# Nanobody mutations at a strand and helix surface of YbeY

A lone aspartate, the only acidic residue in the site, lay among the phenylalanines of a β-strand surface on the endoribonuclease YbeY from Alphaproteobacteria, beside a helical segment bearing several lysines. A nanobody (VHH) was varied against this site. All structures were predicted, and the binding outcomes were computed from them rather than measured.

Target sequence: MIKINFFVKSNNWSRRINKVKKIANQVMKQKNYLNFNKNINYHLNIILINDVKMKKLNLKFKQTNKTTDVLTFVSSIEDRNFKQNKFCDIFLSAETIKLDSSINKINFYNHFTHLLIHSFLHINGYMHKKIKDFIKMQKIEIKILNKMGIKNPYLVQ

Starting binder sequence: EVQLLESGGGLVQPGGSLRLSCAASGRTSSIWAIGWFRQAPGKGREFVATIYWEVGVTYYGDSVKGRFTISRDNSKNTAYLQMNSLRAEDTAVYYCAAKTGPFSSPYDSAKYDYWGQGTQVTVSS

A model of the two together, with the target as the first chain:
């Protein structure tokens, strides 16, 4: 079971939320590449914030899984039936995404899509390990993005 | 070294309302979340509600969803639990709890670092 919840905590996302939800649904059509374990119940919380809140979270809680424009936290709980439940909080800042997409000359929503795929792969164990895992993660990201009509973000000119 | 002080418990008739307060003191800058749990006689602790302190994301237990509202006032370092449409099965000792540092499992009482003393809520005719 994979459940995705959205929390809009900044006005910068209010007019974007319908497209954000559509993108998440499209990414989940590619879930077979995202390494979700069928024996784990996933509770994926997409928490849409601004730079003020993101800076406070960064300053207050130096994250162990730091990325440039997203913060991701994962906890696991075994339920009464010995099934694992993964609770995943993914914080994304509209202003940081807008800035980074502008610098790299890419569409805001294409960058958002990449960050979402990246976060889901992080949740599923990529980036914990070696350079080989990082390269494997990038290949998966590129494949999913290509299926969605998005140019490879790692080929910057 | 976070201290939590609950208040606002008491006796109320079915269908009534109460507002619980959880005042936090000490090293409150490290608080990630404040939650409410309850324990009825002879039962374990049940998750009621949690609020993430900085971002205001809220989570509710299934038995209270739609009736209870958690909120906070960061300037007073206080979380509130507004309890409406109270029922006899809501009778319990209500505890507030604080999580310092990040987590994503607000339902799990074992993850919370600091606990208040509890406040009794009794719903009776």

Residues were numbered sequentially along each chain, not by an antibody scheme. Each trial mutated the reference, the best design up to that point, and was compared with it.

## Contacts across the three CDRs

Trial 1 introduced p.Ser29Asp/p.Ser104Glu. In CDR1, the backbone of Ser29 had hydrogen-bonded to target Lys60; in CDR3, Ser104 had bonded to target Ser75 and the Phe87 backbone while lying against Phe87 and Asp89. The variant was likely a poorer binder. It could not be docked reliably. Glutamate near Asp89 may have been repelled, but the two mutations were not separated.

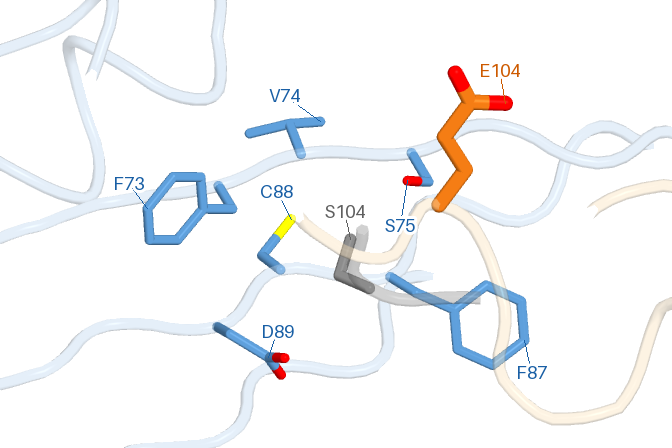
The p.Ser104Glu variant laid onto the earlier pose, with the old side chain gray, the new one orange and target residues, including Ser75, Phe87 and Asp89, blue. Throughout, dashed lines are the polar contacts of just the one model drawn; the text goes by what most predictions agree on, which may be fewer bonds.

In trial 2, p.Val55Gln replaced a CDR2 valine nestled among target Ile49, Lys53, Leu57 and Phe91. The predicted result was a loss of binding. No dependable pose emerged, plausibly because a longer, polar side chain suited this mostly hydrophobic patch poorly.

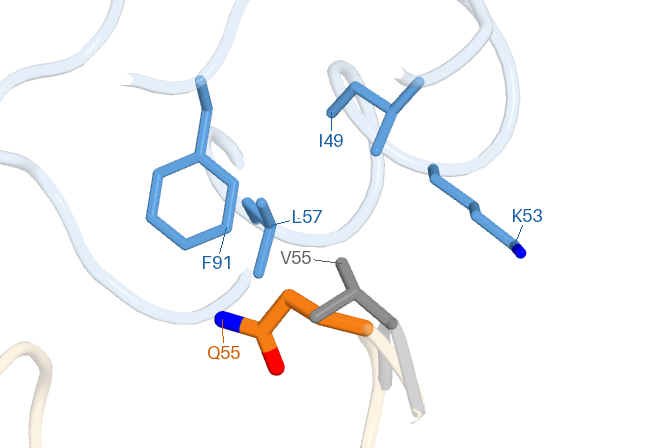
The p.Val55Gln variant laid onto the earlier pose, beside target Ile49, Lys53, Leu57 and Phe91.

Trial 3 combined p.Ser104Thr/p.Lys111Arg in CDR3, where Ser104 had bonded to target Ser75 and Phe87, and Lys111 had made no lasting contact. Following these mutations, the nanobody was predicted to bind more strongly, and it became the reference. Thr104 only grazed Ser75, and Arg111 only brushed target Ser76 and Ile77, so the contacts did not explain the gain.

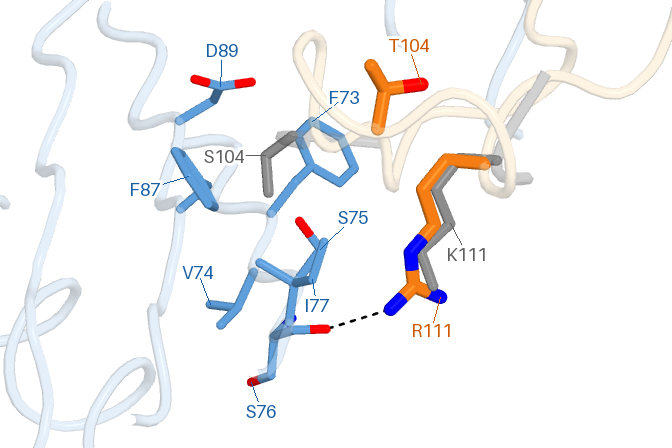
The p.Ser104Thr/p.Lys111Arg mutations near target Ser75, Ser76, Ile77, Phe87 and Asp89.

Trial 4 applied p.Arg111Trp to the arginine that skimmed target Ser76 and Ile77. The substitution reduced predicted affinity. Tryptophan packed against Ile77 and binder Ser105 gained contact with target Phe87, but the backbone bond from binder Ile31 to target Lys60 disappeared. The bulky ring may have shifted the pose.

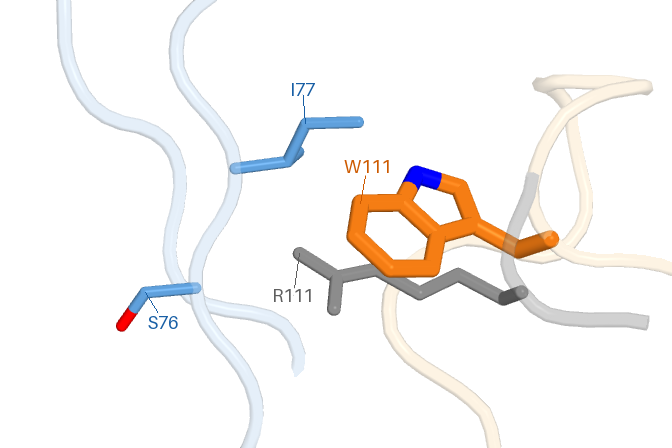
The p.Arg111Trp mutation beside target Ser76 and Ile77.

## The strand surface around target Phe87 and Asp89

In trial 5, p.Pro106Trp replaced a CDR3 proline that had no consistent target contact. This was likely a better binder and was carried forward. Trp106 lay against target Phe87, and binder Tyr107 gained contact with target Ile77. Added aromatic packing, or a loop freed from proline's constraint, could have accounted for the gain.

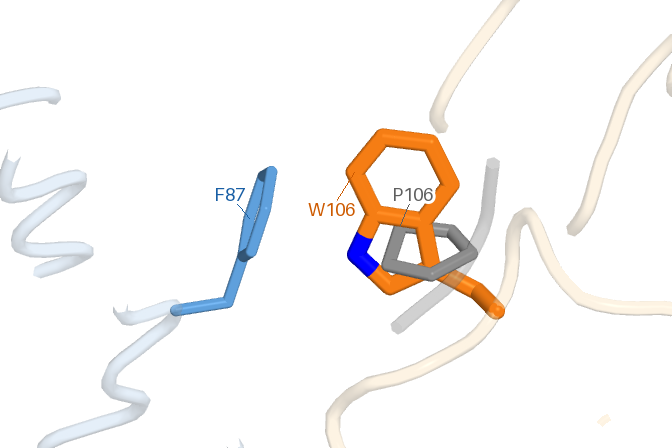
The p.Pro106Trp mutation beside target Phe87.

Trial 6 examined p.Tyr52Ile in CDR2, where tyrosine had hydrogen-bonded to target Asp89 and rested on Asp89 and Phe91. Predicted binding was about level with the reference, which was retained. Isoleucine scarcely reached either residue, and binder Tyr59 lost its bond to target Asn45. New contacts, from binder Glu54 to target Lys60 and from the Ser105 backbone to target Ser75, may have compensated.

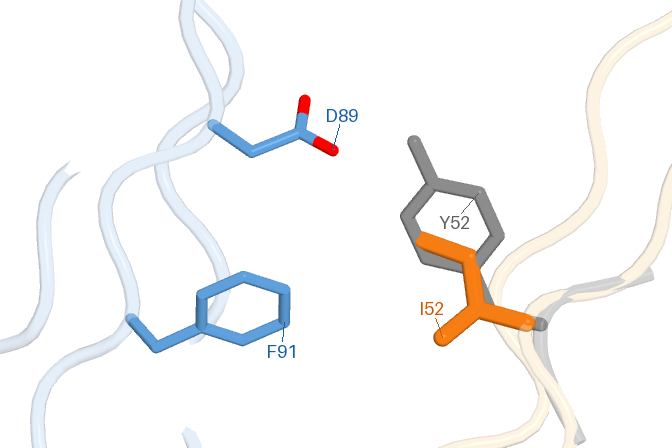
The p.Tyr52Ile mutation beside target Asp89 and Phe91.

## CDR3 and the target segment from Ser75 to Ile77

Trial 7 made p.Ser105Val at a serine that only lightly touched target Ser75. Afterwards, the nanobody was predicted to bind far more strongly, and it became the reference. Valine packed against target Ser75, Ile77 and Phe87, probably filling a hydrophobic gap. Binder Asp108 also reached Ile77, Arg111 bonded to the target Ser76 backbone, and Glu54 packed against target Lys60, although Val55 lost contact with target Lys53.

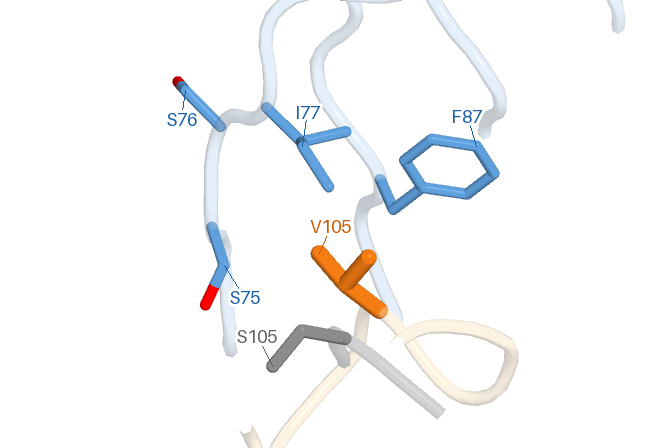
The p.Ser105Val mutation among target Ser75, Ser76, Ile77 and Phe87.

In trial 8, p.Val105Asp replaced the valine seated against target Ser75, Ile77 and Phe87. The substitution sharply reduced predicted affinity. Aspartate kept only a faint contact with Ser75, and the contacts just gained by binder Glu54, Asp108 and Arg111 vanished. A carboxylate was presumably costly to bury beside isoleucine and phenylalanine.

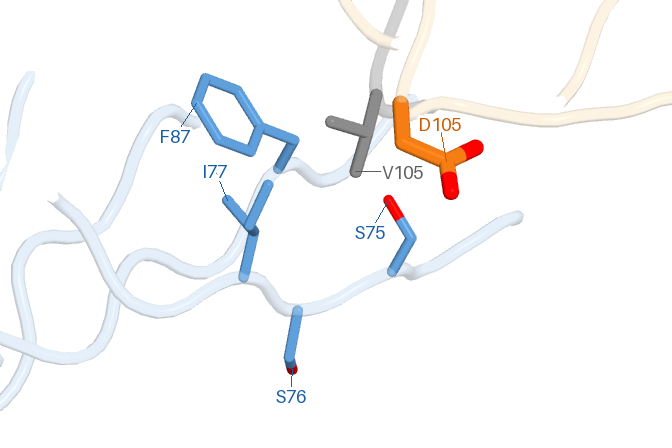
The p.Val105Asp mutation among target Ser75, Ser76, Ile77 and Phe87.

Trial 9 paired p.Ser29Gly/p.Asp108Glu. Ser29 now made only marginal contact with target Lys60, while Asp108 lay against target Ile77. The variant was likely a much poorer binder. Both new residues kept those contacts; binder Val55 regained target Lys53, but Ile31 lost its bond to Lys60. This trial alone could not apportion the loss.

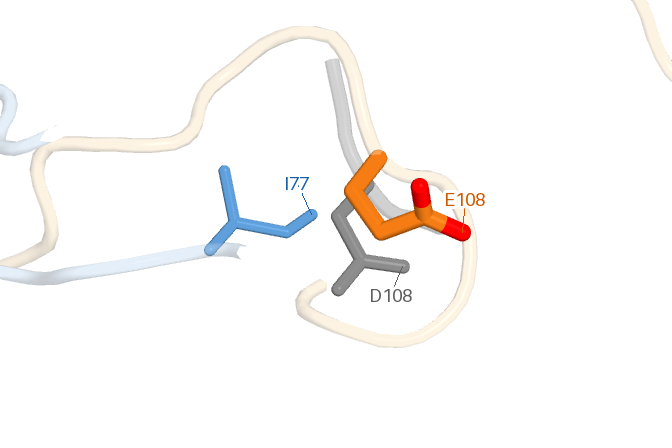
The p.Asp108Glu mutation from the double variant, beside target Ile77.

Trial 10 examined p.Asp108Glu alone, lengthening the acidic side chain that rested on target Ile77. The result was a large predicted loss, so this mutation was damaging even without the glycine. Glutamate still packed against Ile77, and the contacts offered no explanation.

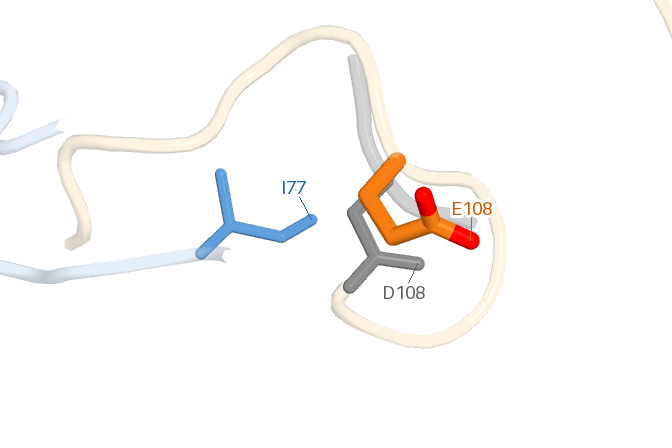
The single p.Asp108Glu mutation beside target Ile77.

In trial 11, p.Thr104Ser restored the original serine. By this stage, Thr104 packed against target Phe73, Phe87 and Asp89 and bonded to the Ser75 side chain and the backbones of Ser75 and Phe87. Following the reversion, modelled binding was weaker. Serine bonded to Ser75 and Asp89 and still touched Phe87, but lost Phe73; binder Ile31 also lost its bond to target Lys60. Threonine's methyl group probably supplied packing and helped orient the hydroxyl.

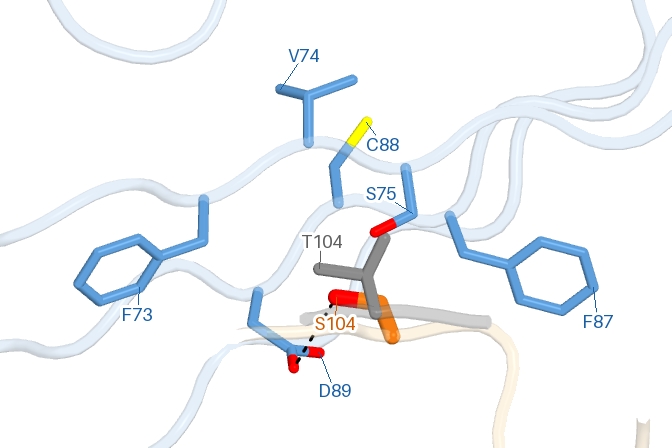
The p.Thr104Ser mutation among target Phe73, Ser75, Phe87 and Asp89.

## CDR2 and its neighboring helix and strands

Trial 12 made p.Glu54Gln at a glutamate that formed a salt bridge with target Lys60 and packed against Lys56, Leu57 and Lys60. The substitution greatly reduced predicted affinity. Glutamine still touched Leu57 and Lys60, but the salt bridge, the Lys56 contact and the backbone bond of binder Ile31 were gone. Because the two side chains are similar in shape, the missing charge was the likely cause.

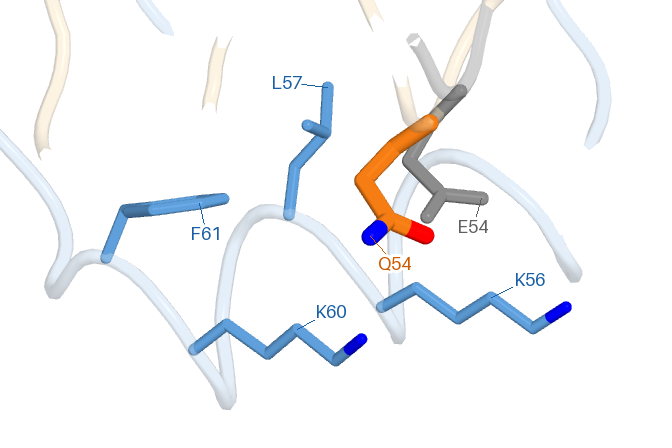
The p.Glu54Gln mutation beside target Lys56, Leu57, Lys60 and Phe61.

In trial 13, p.Val57Met replaced a valine lying against target Phe7, Lys9 and Ile47. This was likely a far poorer binder. Its position on the target could not be established with confidence. Methionine preserved hydrophobicity, so its greater length or lack of β-branching may have been responsible.

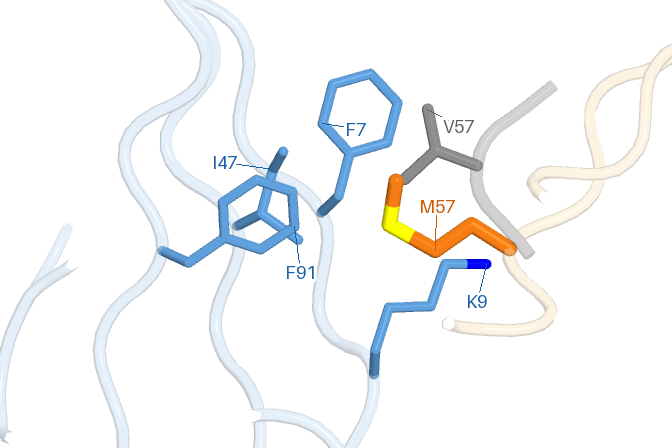
The p.Val57Met mutation near target Phe7, Lys9, Ile47 and Phe91.

## CDR3 at the strands and CDR1 at the helix

Trial 14 examined p.Thr104Met, at the threonine bonded to target Ser75 and Phe87 and packed against Phe73 and Asp89. The computed result was a large loss of binding. Methionine made only glancing contacts with target Asn45, Ser75, Phe87 and Asp89. It had no hydroxyl for the hydrogen bonds and was probably too long for the space.

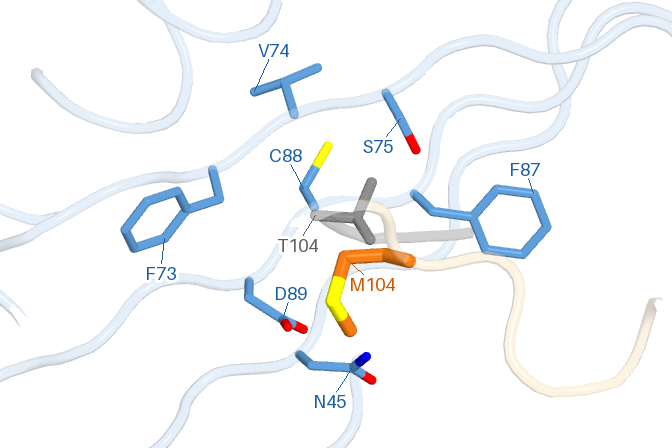
The p.Thr104Met mutation among target Asn45, Phe73, Ser75, Phe87 and Asp89.

Trial 15 introduced p.Ile31Trp in CDR1, where the isoleucine backbone had bonded to target Lys60. With this mutation, the nanobody was expected to bind more weakly. Tryptophan made no persistent target contact. As the lost bond came from the main chain, the larger side chain may have displaced the loop.

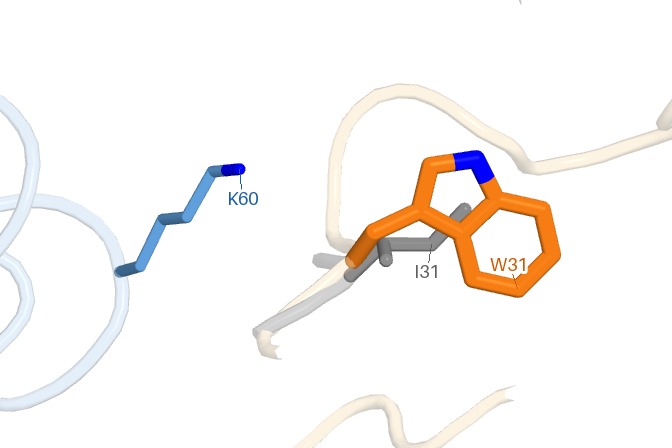
The p.Ile31Trp mutation near target Lys60.

In trial 16, p.Val105Asn replaced the valine that contacted target Ser75, Ile77 and Phe87. The substitution greatly lowered predicted affinity. Asn105 made only a backbone bond to Ser75, and binder Arg111 lost its bond to target Ser76. Together with serine and aspartate, this suggested that polar side chains suited the position poorly, whether charged or neutral.

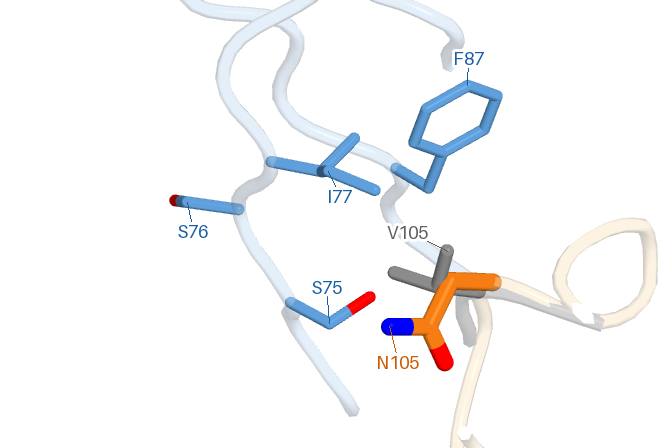
The p.Val105Asn mutation among target Ser75, Ser76, Ile77 and Phe87.

Trial 17 combined two reversions, p.Thr104Ser/p.Trp106Pro. Thr104 had bridged target Ser75 and Phe87, whereas Trp106 by now only brushed Phe87. The variant was likely a much poorer binder. Serine retained bonds to Ser75 and Phe87 but not the Phe73 packing, and proline made no stable contact. Binder Tyr52 lost target Phe91, and Val105 lost Ser75. The loss exceeded that of p.Thr104Ser alone, suggesting that Trp106 contributed, perhaps through loop shape.

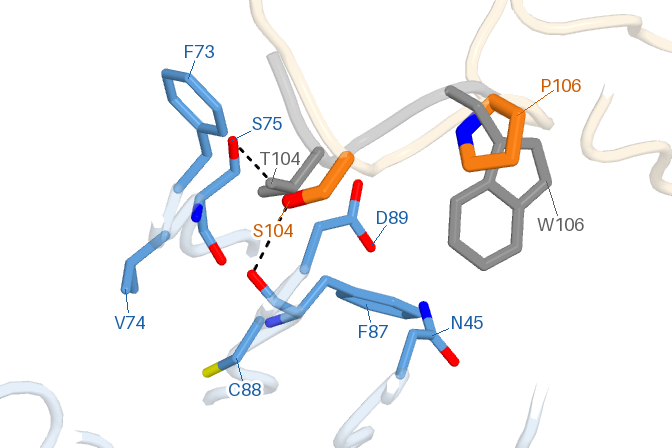
The p.Thr104Ser/p.Trp106Pro mutations near target Phe73, Ser75, Phe87 and Asp89.

Trial 18 examined p.Thr104Trp, at the threonine enclosed by target Phe73, Ser75, Phe87 and Asp89. The outcome was a large predicted loss of binding. Only a backbone bond to Ser75 remained at this position, and binder Val105 lost its packing against Ser75. The indole ring probably could not fit.

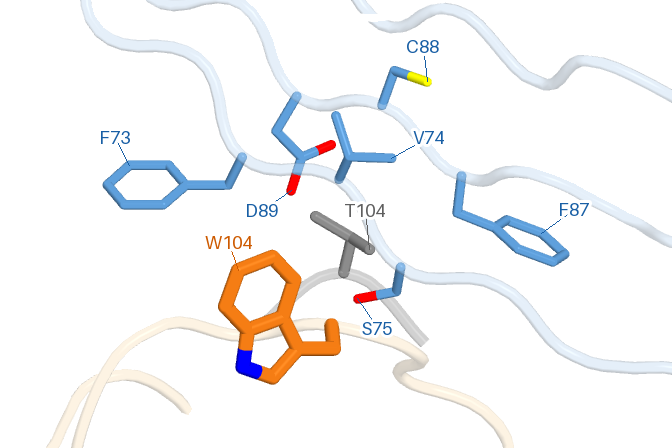
The p.Thr104Trp mutation among target Phe73, Ser75, Phe87 and Asp89.

## The complete interface

The best design came from trial 7 and carried p.Ser104Thr/p.Ser105Val/p.Pro106Trp/p.Lys111Arg, all in CDR3. It was predicted to bind far better than the starting nanobody, with a confidently modelled interface.

Final binder sequence: EVQLLESGGGLVQPGGSLRLSCAASGRTSSIWAIGWFRQAPGKGREFVATIYWEVGVTYYGDSVKGRFTISRDNSKNTAYLQMNSLRAEDTAVYYCAAKTGPFTVWYDSARYDYWGQGTQVTVSS

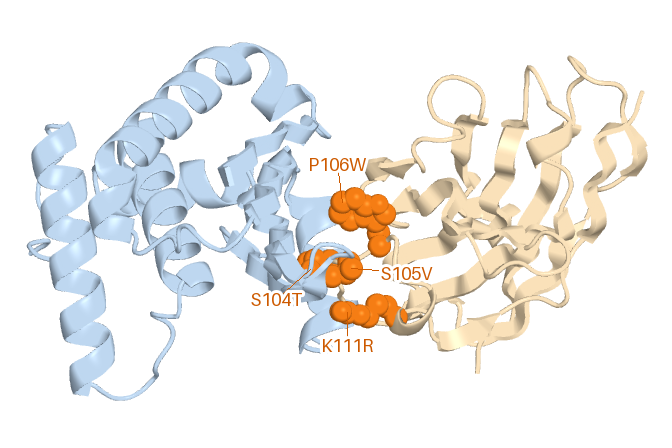
The final complex, with the target pale blue, the binder pale orange and the side chains that differ from the start as orange spheres.

In CDR3, the predictions favored a small, branched, hydroxyl-bearing threonine at 104 between target Ser75 and Phe87, and a compact hydrophobic valine at 105 against Ile77 and Phe87. They also preferred tryptophan to proline at 106, aspartate to glutamate at 108, and arginine to tryptophan at 111, near the target Ser76 backbone.

In CDR2, they favored a negative charge at 54 facing target Lys60, and valines at 55 and 57 against the hydrophobic patches around target Leu57 and Ile47. Position 52 tolerated isoleucine in place of tyrosine. Binder Trp32, Tyr59, Pro102 and Tyr107 also contacted the target but were never varied.

The mutations to avoid, according to the predictions, were bulky side chains at 104, polar ones at 105 or 55, methionine at 57, tryptophan at 31 and removal of the charge at 54.